# Reading a nanobody interface with a hemerythrin-like protein

The target is a hemerythrin-like domain-containing protein from Rubricoccus marinus, possibly a single domain of the full protein. Its binding site spans helical surfaces and neighboring loops.

Target sequence: MRGGMGEDMDTIHALLADHQAIERRVVDRSDGVETWTESDDPEVAARIREHVRQMDARLEDGRPIRRWDPLFAEIFEHADAITMEIEDTERGVRVVETSNDPYVVRLIQQHAHRAVSEFVDRGMDRAHEPTPLPEGY

Starting nanobody sequence: DVQLQESGGGLVQAGGSLRLSCAASGSISSFLVTGWWRQAPGKEREFVARISITGVAYLADSVKGRFTISIDSAENTLALQMNRLKPEDTAVYYCFAEDDGLYWGQGTQVTVSS

Residues are numbered sequentially along each chain, not by an antibody scheme. At the start, the binder's CDR1 and CDR2 loops meet target residues including R2, M5, D10 and H13. Its CDR3 reaches the target's R67, W68 and H128, while its framework rests against M124, D125 and H128.

All structures and binding effects here are computed rather than measured, so they may be mistaken.

## Trial 1

Does D99N in the binder's CDR3 help or harm binding?

Result: It is predicted to harm it. D99 only grazes the target's R2 and W68, and N99 grazes W68 alone. Removing the negative charge may weaken a distant attraction to R2, but such faint contacts explain little.

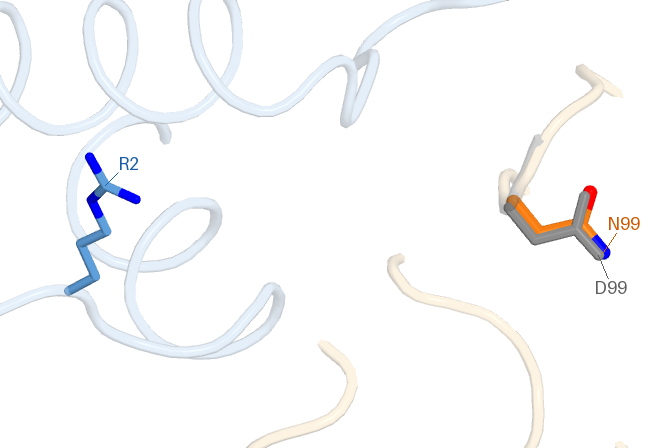
D99N near target R2, with the old side chain gray, the new one orange and target residues blue. Each close-up shows one of several predicted models, with close polar atoms joined by dashes; the text goes by what most predictions agree on, which may be fewer bonds.

## Trial 2

If L32E is made in CDR1, does binding suffer?

Result: Yes, predicted binding suffers. Leucine lies against the target's R2 and M5, whereas glutamate keeps only M5. Elsewhere, binder W37 gains a hydrogen bond to target H128, and binder T54 stops packing against target D10. The lost packing may outweigh the new bond.

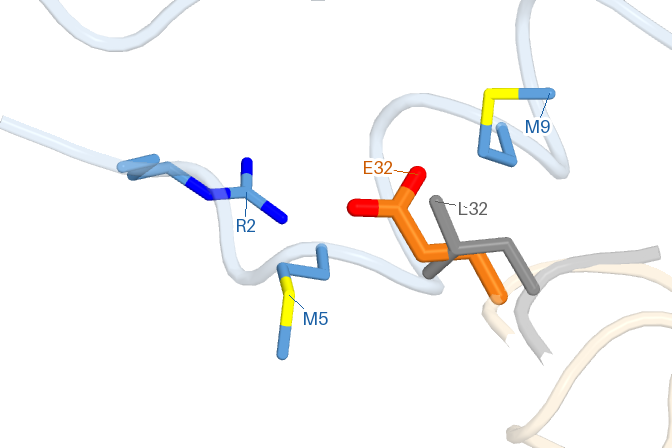
L32E beside target R2, M5 and M9.

## Trial 3

What happens to binding when G101E is introduced in CDR3?

Result: Modelled binding decreases. Glycine merely brushes the target's W68, while glutamate forms a salt bridge with its R67. However, binder Y58 loses a hydrogen bond to the backbone of target A14. An attractive new pairing can come with a cost elsewhere.

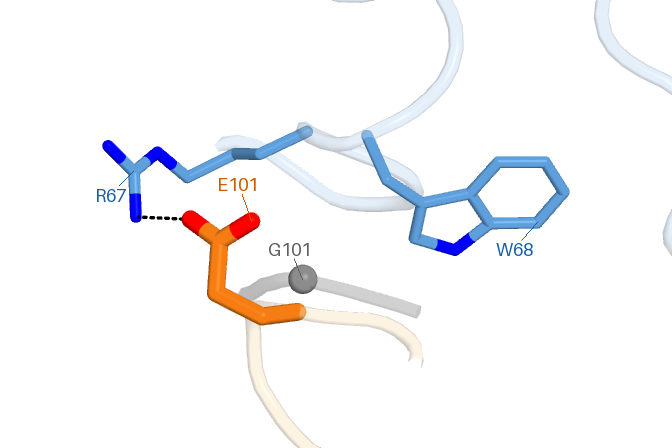
G101E with target R67 and W68.

## Trial 4

How does the CDR3 variant D100H rank against the best design so far?

Result: Far below it in predicted binding. D100 makes a salt bridge with target R67 and a backbone-to-backbone hydrogen bond with target W68. With histidine, the binder cannot be placed reliably. The bulky ring may fit this target loop less well than a compact polar group.

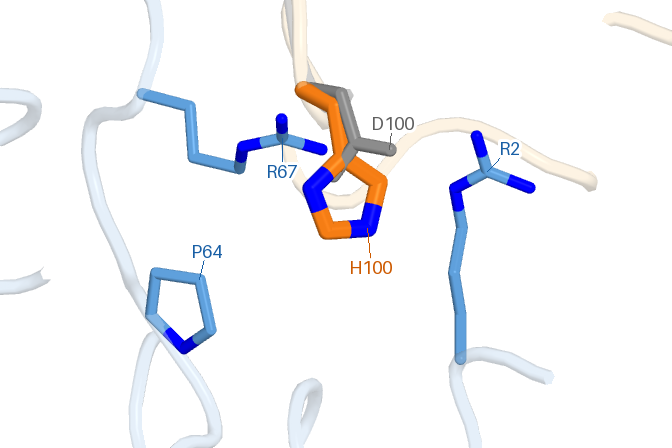
D100H laid onto the earlier design's pose, with target R2, P64 and R67.

## Trial 5

What is the binding outcome of L32S/D100G, in CDR1 and CDR3?

Result: A large predicted reduction. The swaps remove the leucine that touches target R2 and M5 and the carboxylate that pairs with target R67. No dependable bound arrangement emerges, and the loss cannot be assigned to either swap alone.

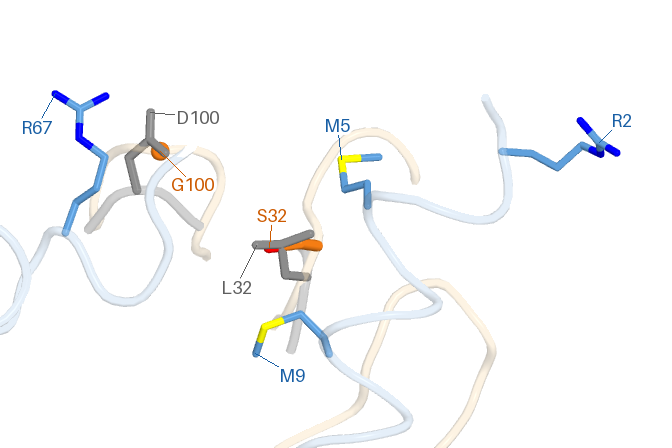
L32S/D100G with target R2, M5, M9 and R67.

## Trial 6

Is S52P in CDR2 a help or a harm to binding?

Result: A large harm, by prediction. Serine hydrogen-bonds to the target's D10, and the proline variant's placement is uncertain. Proline has no hydroxyl and restricts the backbone, either of which could unsettle this loop.

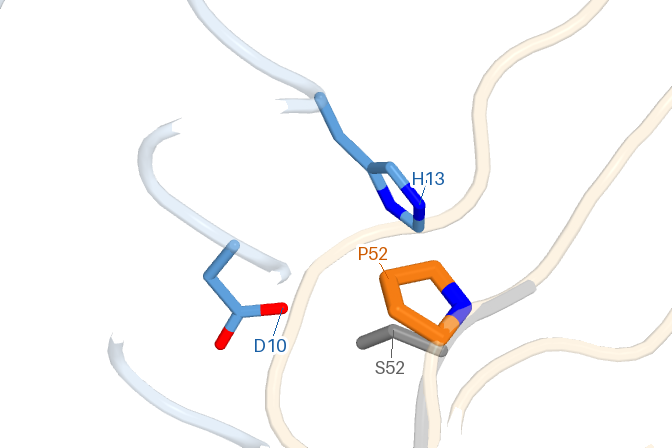
S52P overlaid on the earlier pose, beside target D10 and H13.

## Trial 7

Would binding suffer with T54E in CDR2?

Result: Yes, it is expected to suffer greatly. Threonine sits against the target's G6 and D10 and hydrogen-bonds to D10. The variant finds no convincing fit. Glutamate would bring a negative charge close to the target's acidic E7 and D10, so repulsion is a plausible cause.

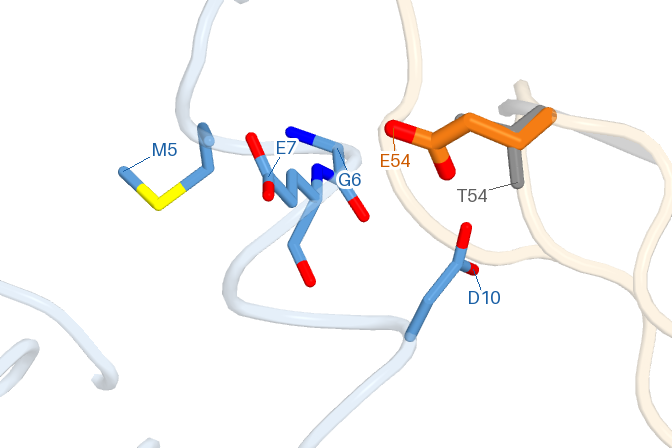
T54E overlaid on the earlier pose, with target M5, G6, E7 and D10.

## Trial 8

Suppose L102V is introduced in CDR3. What happens to binding?

Result: Computed binding falls sharply. Leucine rests against the rings of target W68 and H128, but the valine variant has no trustworthy placement. Valine is also hydrophobic, yet it is shorter and branches nearer the backbone, so it may not reach both rings.

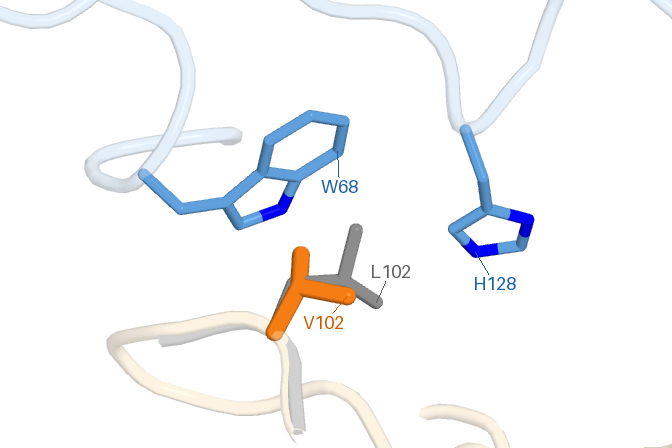
L102V superimposed on the earlier pose, with target W68 and H128.

## Trial 9

Where does F96K, in CDR3, stand relative to the best design so far?

Result: Far below it in modelled binding. Phenylalanine packs against target H128, and with lysine the complex becomes uncertain. A flexible, charged chain is probably a poor substitute for a flat, nonpolar ring here.

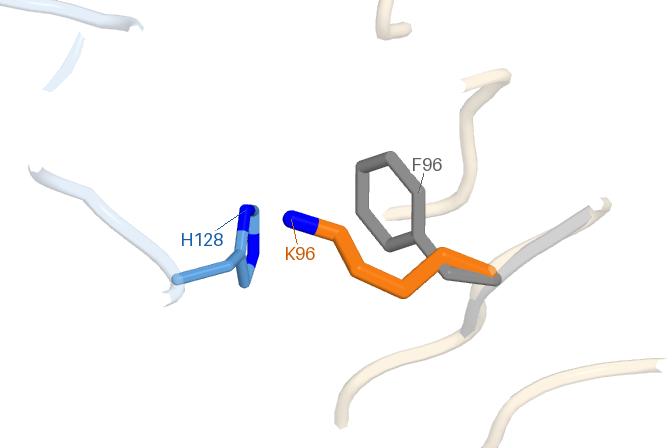
F96K superimposed on the earlier pose, next to target H128.

## Trial 10

What outcome does E98Y in CDR3 have for binding?

Result: A steep predicted reduction. Glutamate hydrogen-bonds to the target's W68 and H128 and also lies against W68. The tyrosine variant gives no reliable contacts to inspect. Its large ring and single hydroxyl seem unlikely to bridge those two partners as a carboxylate does.

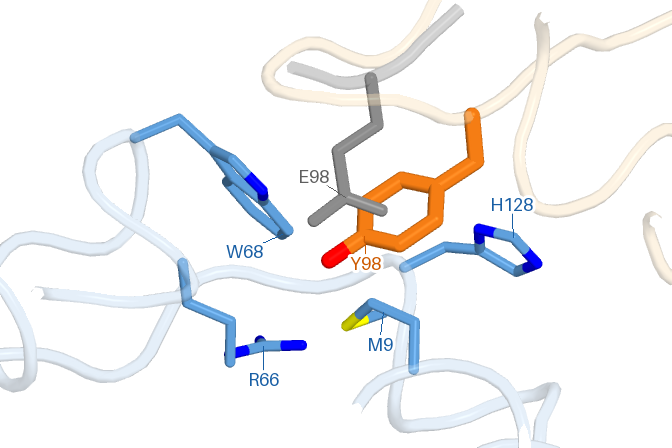
E98Y among target M9, R66, W68 and H128.

## Trial 11

Does L32R in CDR1 help binding or harm it?

Result: It harms predicted binding severely. Leucine's packing against target R2 and M5 gives way to an uncertain complex. Arginine's positive charge may be unwelcome near the target's R2, and its length may be hard to accommodate.

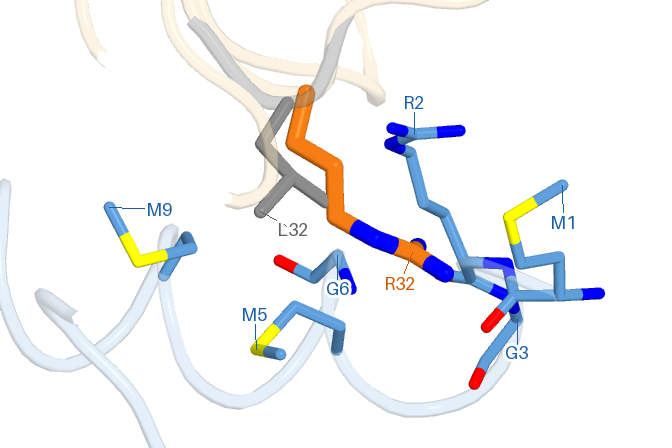
L32R laid onto the earlier pose, with target residues including R2, M5, G6 and M9.

## Trial 12

If L32M/S52V is made across CDR1 and CDR2, does binding suffer?

Result: Yes, modelled binding suffers heavily. Methionine replaces the leucine touching target R2 and M5, while valine removes the hydroxyl that bonds to target D10. The binder takes up no clear position. This echoes S52P, although the paired swaps leave the cause unresolved.

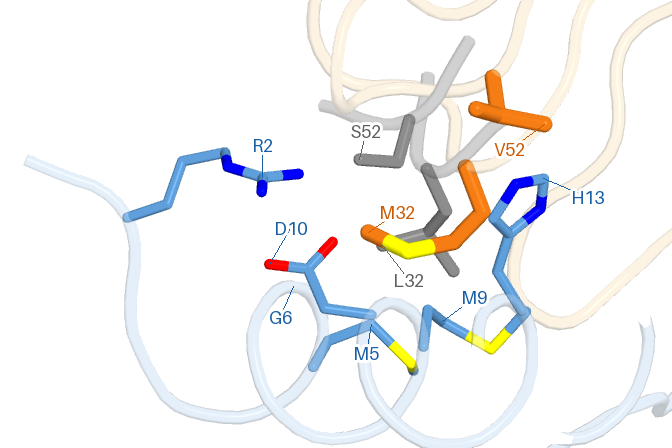
L32M/S52V with target R2, M5, G6, M9, D10 and H13.

## Trial 13

What becomes of binding with I53S in CDR2?

Result: It is predicted to decrease. Isoleucine leans on the target's R2, whereas serine makes no lasting contact. Neighboring binder T54 also loses its packing against target D10, suggesting that the larger side chain helps seat the loop. The starting sequence remains the best design so far.

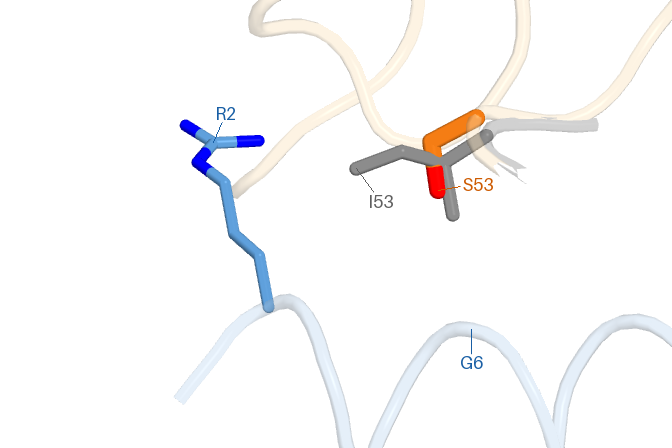
I53S near target R2 and G6.

## Trial 14

How does L32E/R50Q, in CDR1 and CDR2, rank against the best design so far?

Result: Above it in predicted binding, and both swaps are carried forward. E32 gives up leucine's contact with target R2, keeps M5 and hydrogen-bonds to the backbone of G6. Q50 retains arginine's hydrogen bond to target H13 and its packing against H13 and M124, but loses the bond to H128.

Elsewhere, binder W37 gains a hydrogen bond to target H128, binder F47 gains packing against target D125, and binder T54 loses contact with target G6. Since L32E alone is unfavorable in trial 2, R50Q makes the difference when E32 is present. A smaller, neutral side chain may sit more easily near the target's two histidines. R50Q by itself is untested.

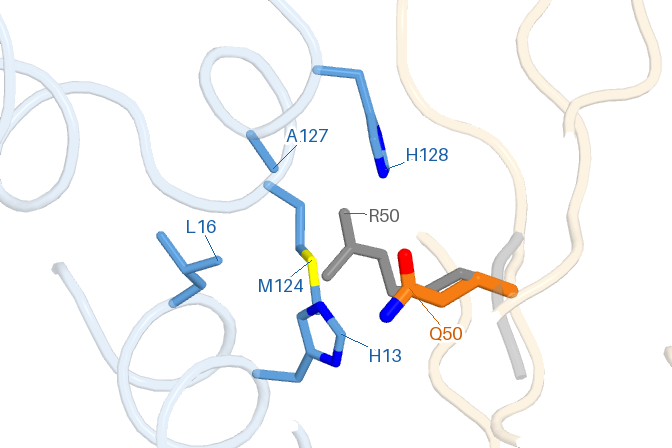
R50Q with target H13, L16, M124, A127 and H128.

## Trial 15

What is the outcome for binding of adding G101F/L102W in CDR3?

Result: A large computed reduction, so neither swap is kept. G101 scarcely meets target W68, while L102 fits against W68 and H128. With two aromatic replacements, the binder has no well-defined placement. Crowding or lost glycine flexibility could be responsible, but the effects cannot be separated.

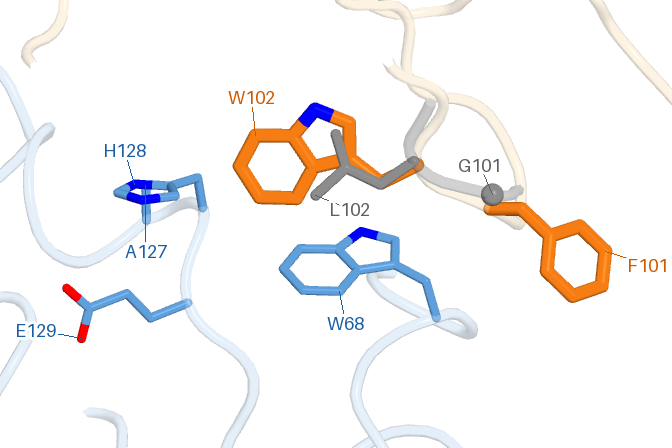
G101F/L102W with target W68, A127, H128 and E129.

## Trial 16

Is binding helped or harmed by D100N in CDR3?

Result: It is predicted to be helped, and the swap joins L32E/R50Q. In the design being edited, D100 holds only its backbone hydrogen bond with target W68, without the original salt bridge. N100 keeps that bond, adds hydrogen bonds to the backbone of target P64, R66 and R67, and packs against I65 and R67.

Binder E32 and E98 both gain contact with target M9, although binder F47 and E98 lose their packing against target D125 and W68, respectively. Asparagine is about the size of aspartate but can donate hydrogen bonds through its side chain. That probably suits the loop's backbone carbonyls without the bulk of histidine.

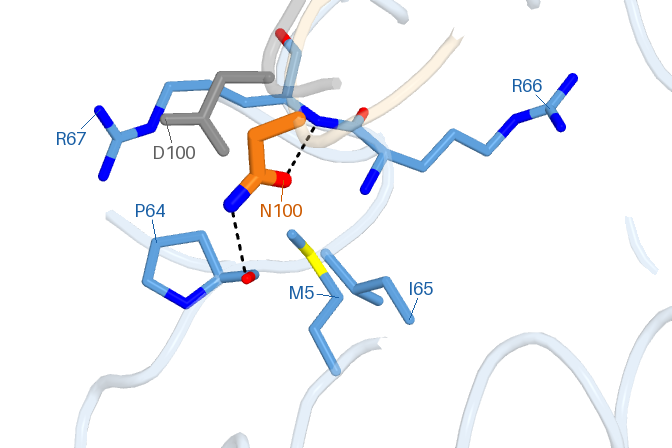
D100N with target M5, P64, I65, R66 and R67.

## Trial 17

Would E98Q in CDR3 make binding suffer?

Result: Yes, predicted binding suffers greatly, and E98 stays. Glutamate touches target M9 and hydrogen-bonds to W68 and H128, whereas glutamine only rests against W68. Binder E32 also loses target M9, and binder N100 loses its hold on target P64 and I65.

Together with E98Y, this suggests that the position needs a carboxylate to accept hydrogen bonds from both rings. The same acid-to-amide change thus has opposite predicted effects at binder positions 98 and 100.

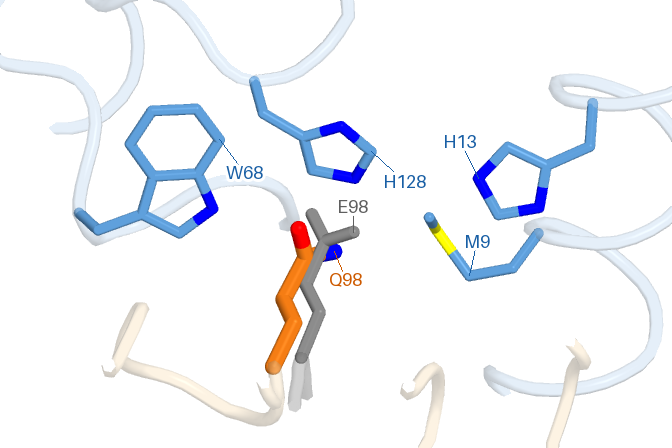
E98Q among target M9, H13, W68 and H128.

## Trial 18

With T54R introduced in CDR2, what happens to binding?

Result: Predicted binding increases, and the swap is kept. Threonine's hydrogen bond to target D10 is replaced by a salt bridge, and arginine also packs against target E7. Binder N100 gains contact with target M5. Given the large loss with T54E in the starting design, charge complementarity with this acidic patch is a likely explanation.

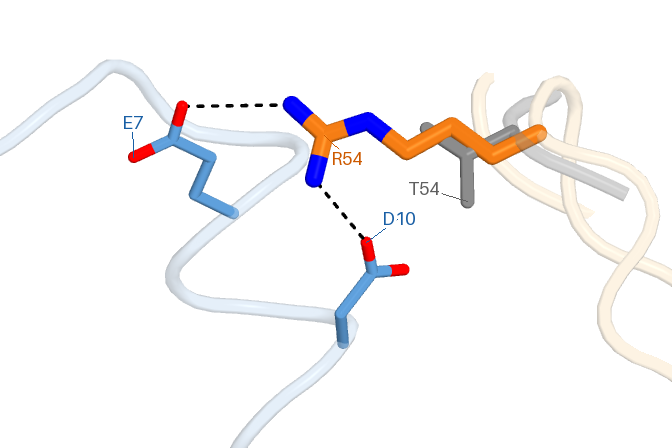
T54R beside target E7 and D10.

## What the target wants from a binder

The best design overall carries L32E/R50Q/T54R/D100N. Its predicted binding is far better than that of the start, and its interface is modelled with confidence.

Final sequence: DVQLQESGGGLVQAGGSLRLSCAASGSISSFEVTGWWRQAPGKEREFVAQISIRGVAYLADSVKGRFTISIDSAENTLALQMNRLKPEDTAVYYCFAEDNGLYWGQGTQVTVSS

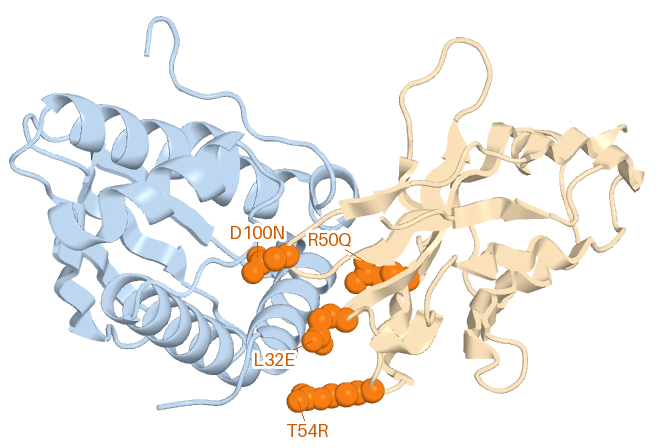
The whole final complex, with the target pale blue, the binder pale orange and side chains that differ from the start as orange spheres.

Along the target's first helix, the predictions favor a positive side chain at binder position 54, facing target E7 and D10. They also favor neutral Q50, hydrogen-bonded to target H13, in combination with E32, which ends up against target G6 and M9. At the target's P64 to W68 loop, they favor a compact amide at binder position 100 that can bond to the backbone.

Around target W68 and H128, the preferred binder side chains are a carboxylate at 98, an aromatic ring at 96 and leucine at 102. Binder V33, W37, F47, Y58 and W104 supply further packing, though no trial tests them. The predictions also support keeping S52 and I53, even though neither is among the final contacts.

The changes to avoid, by these predictions, are an acid at binder position 54 or 101, arginine at 32, lysine at 96, histidine at 100, loss of the acid at 98 or 99, and a shorter side chain at 102.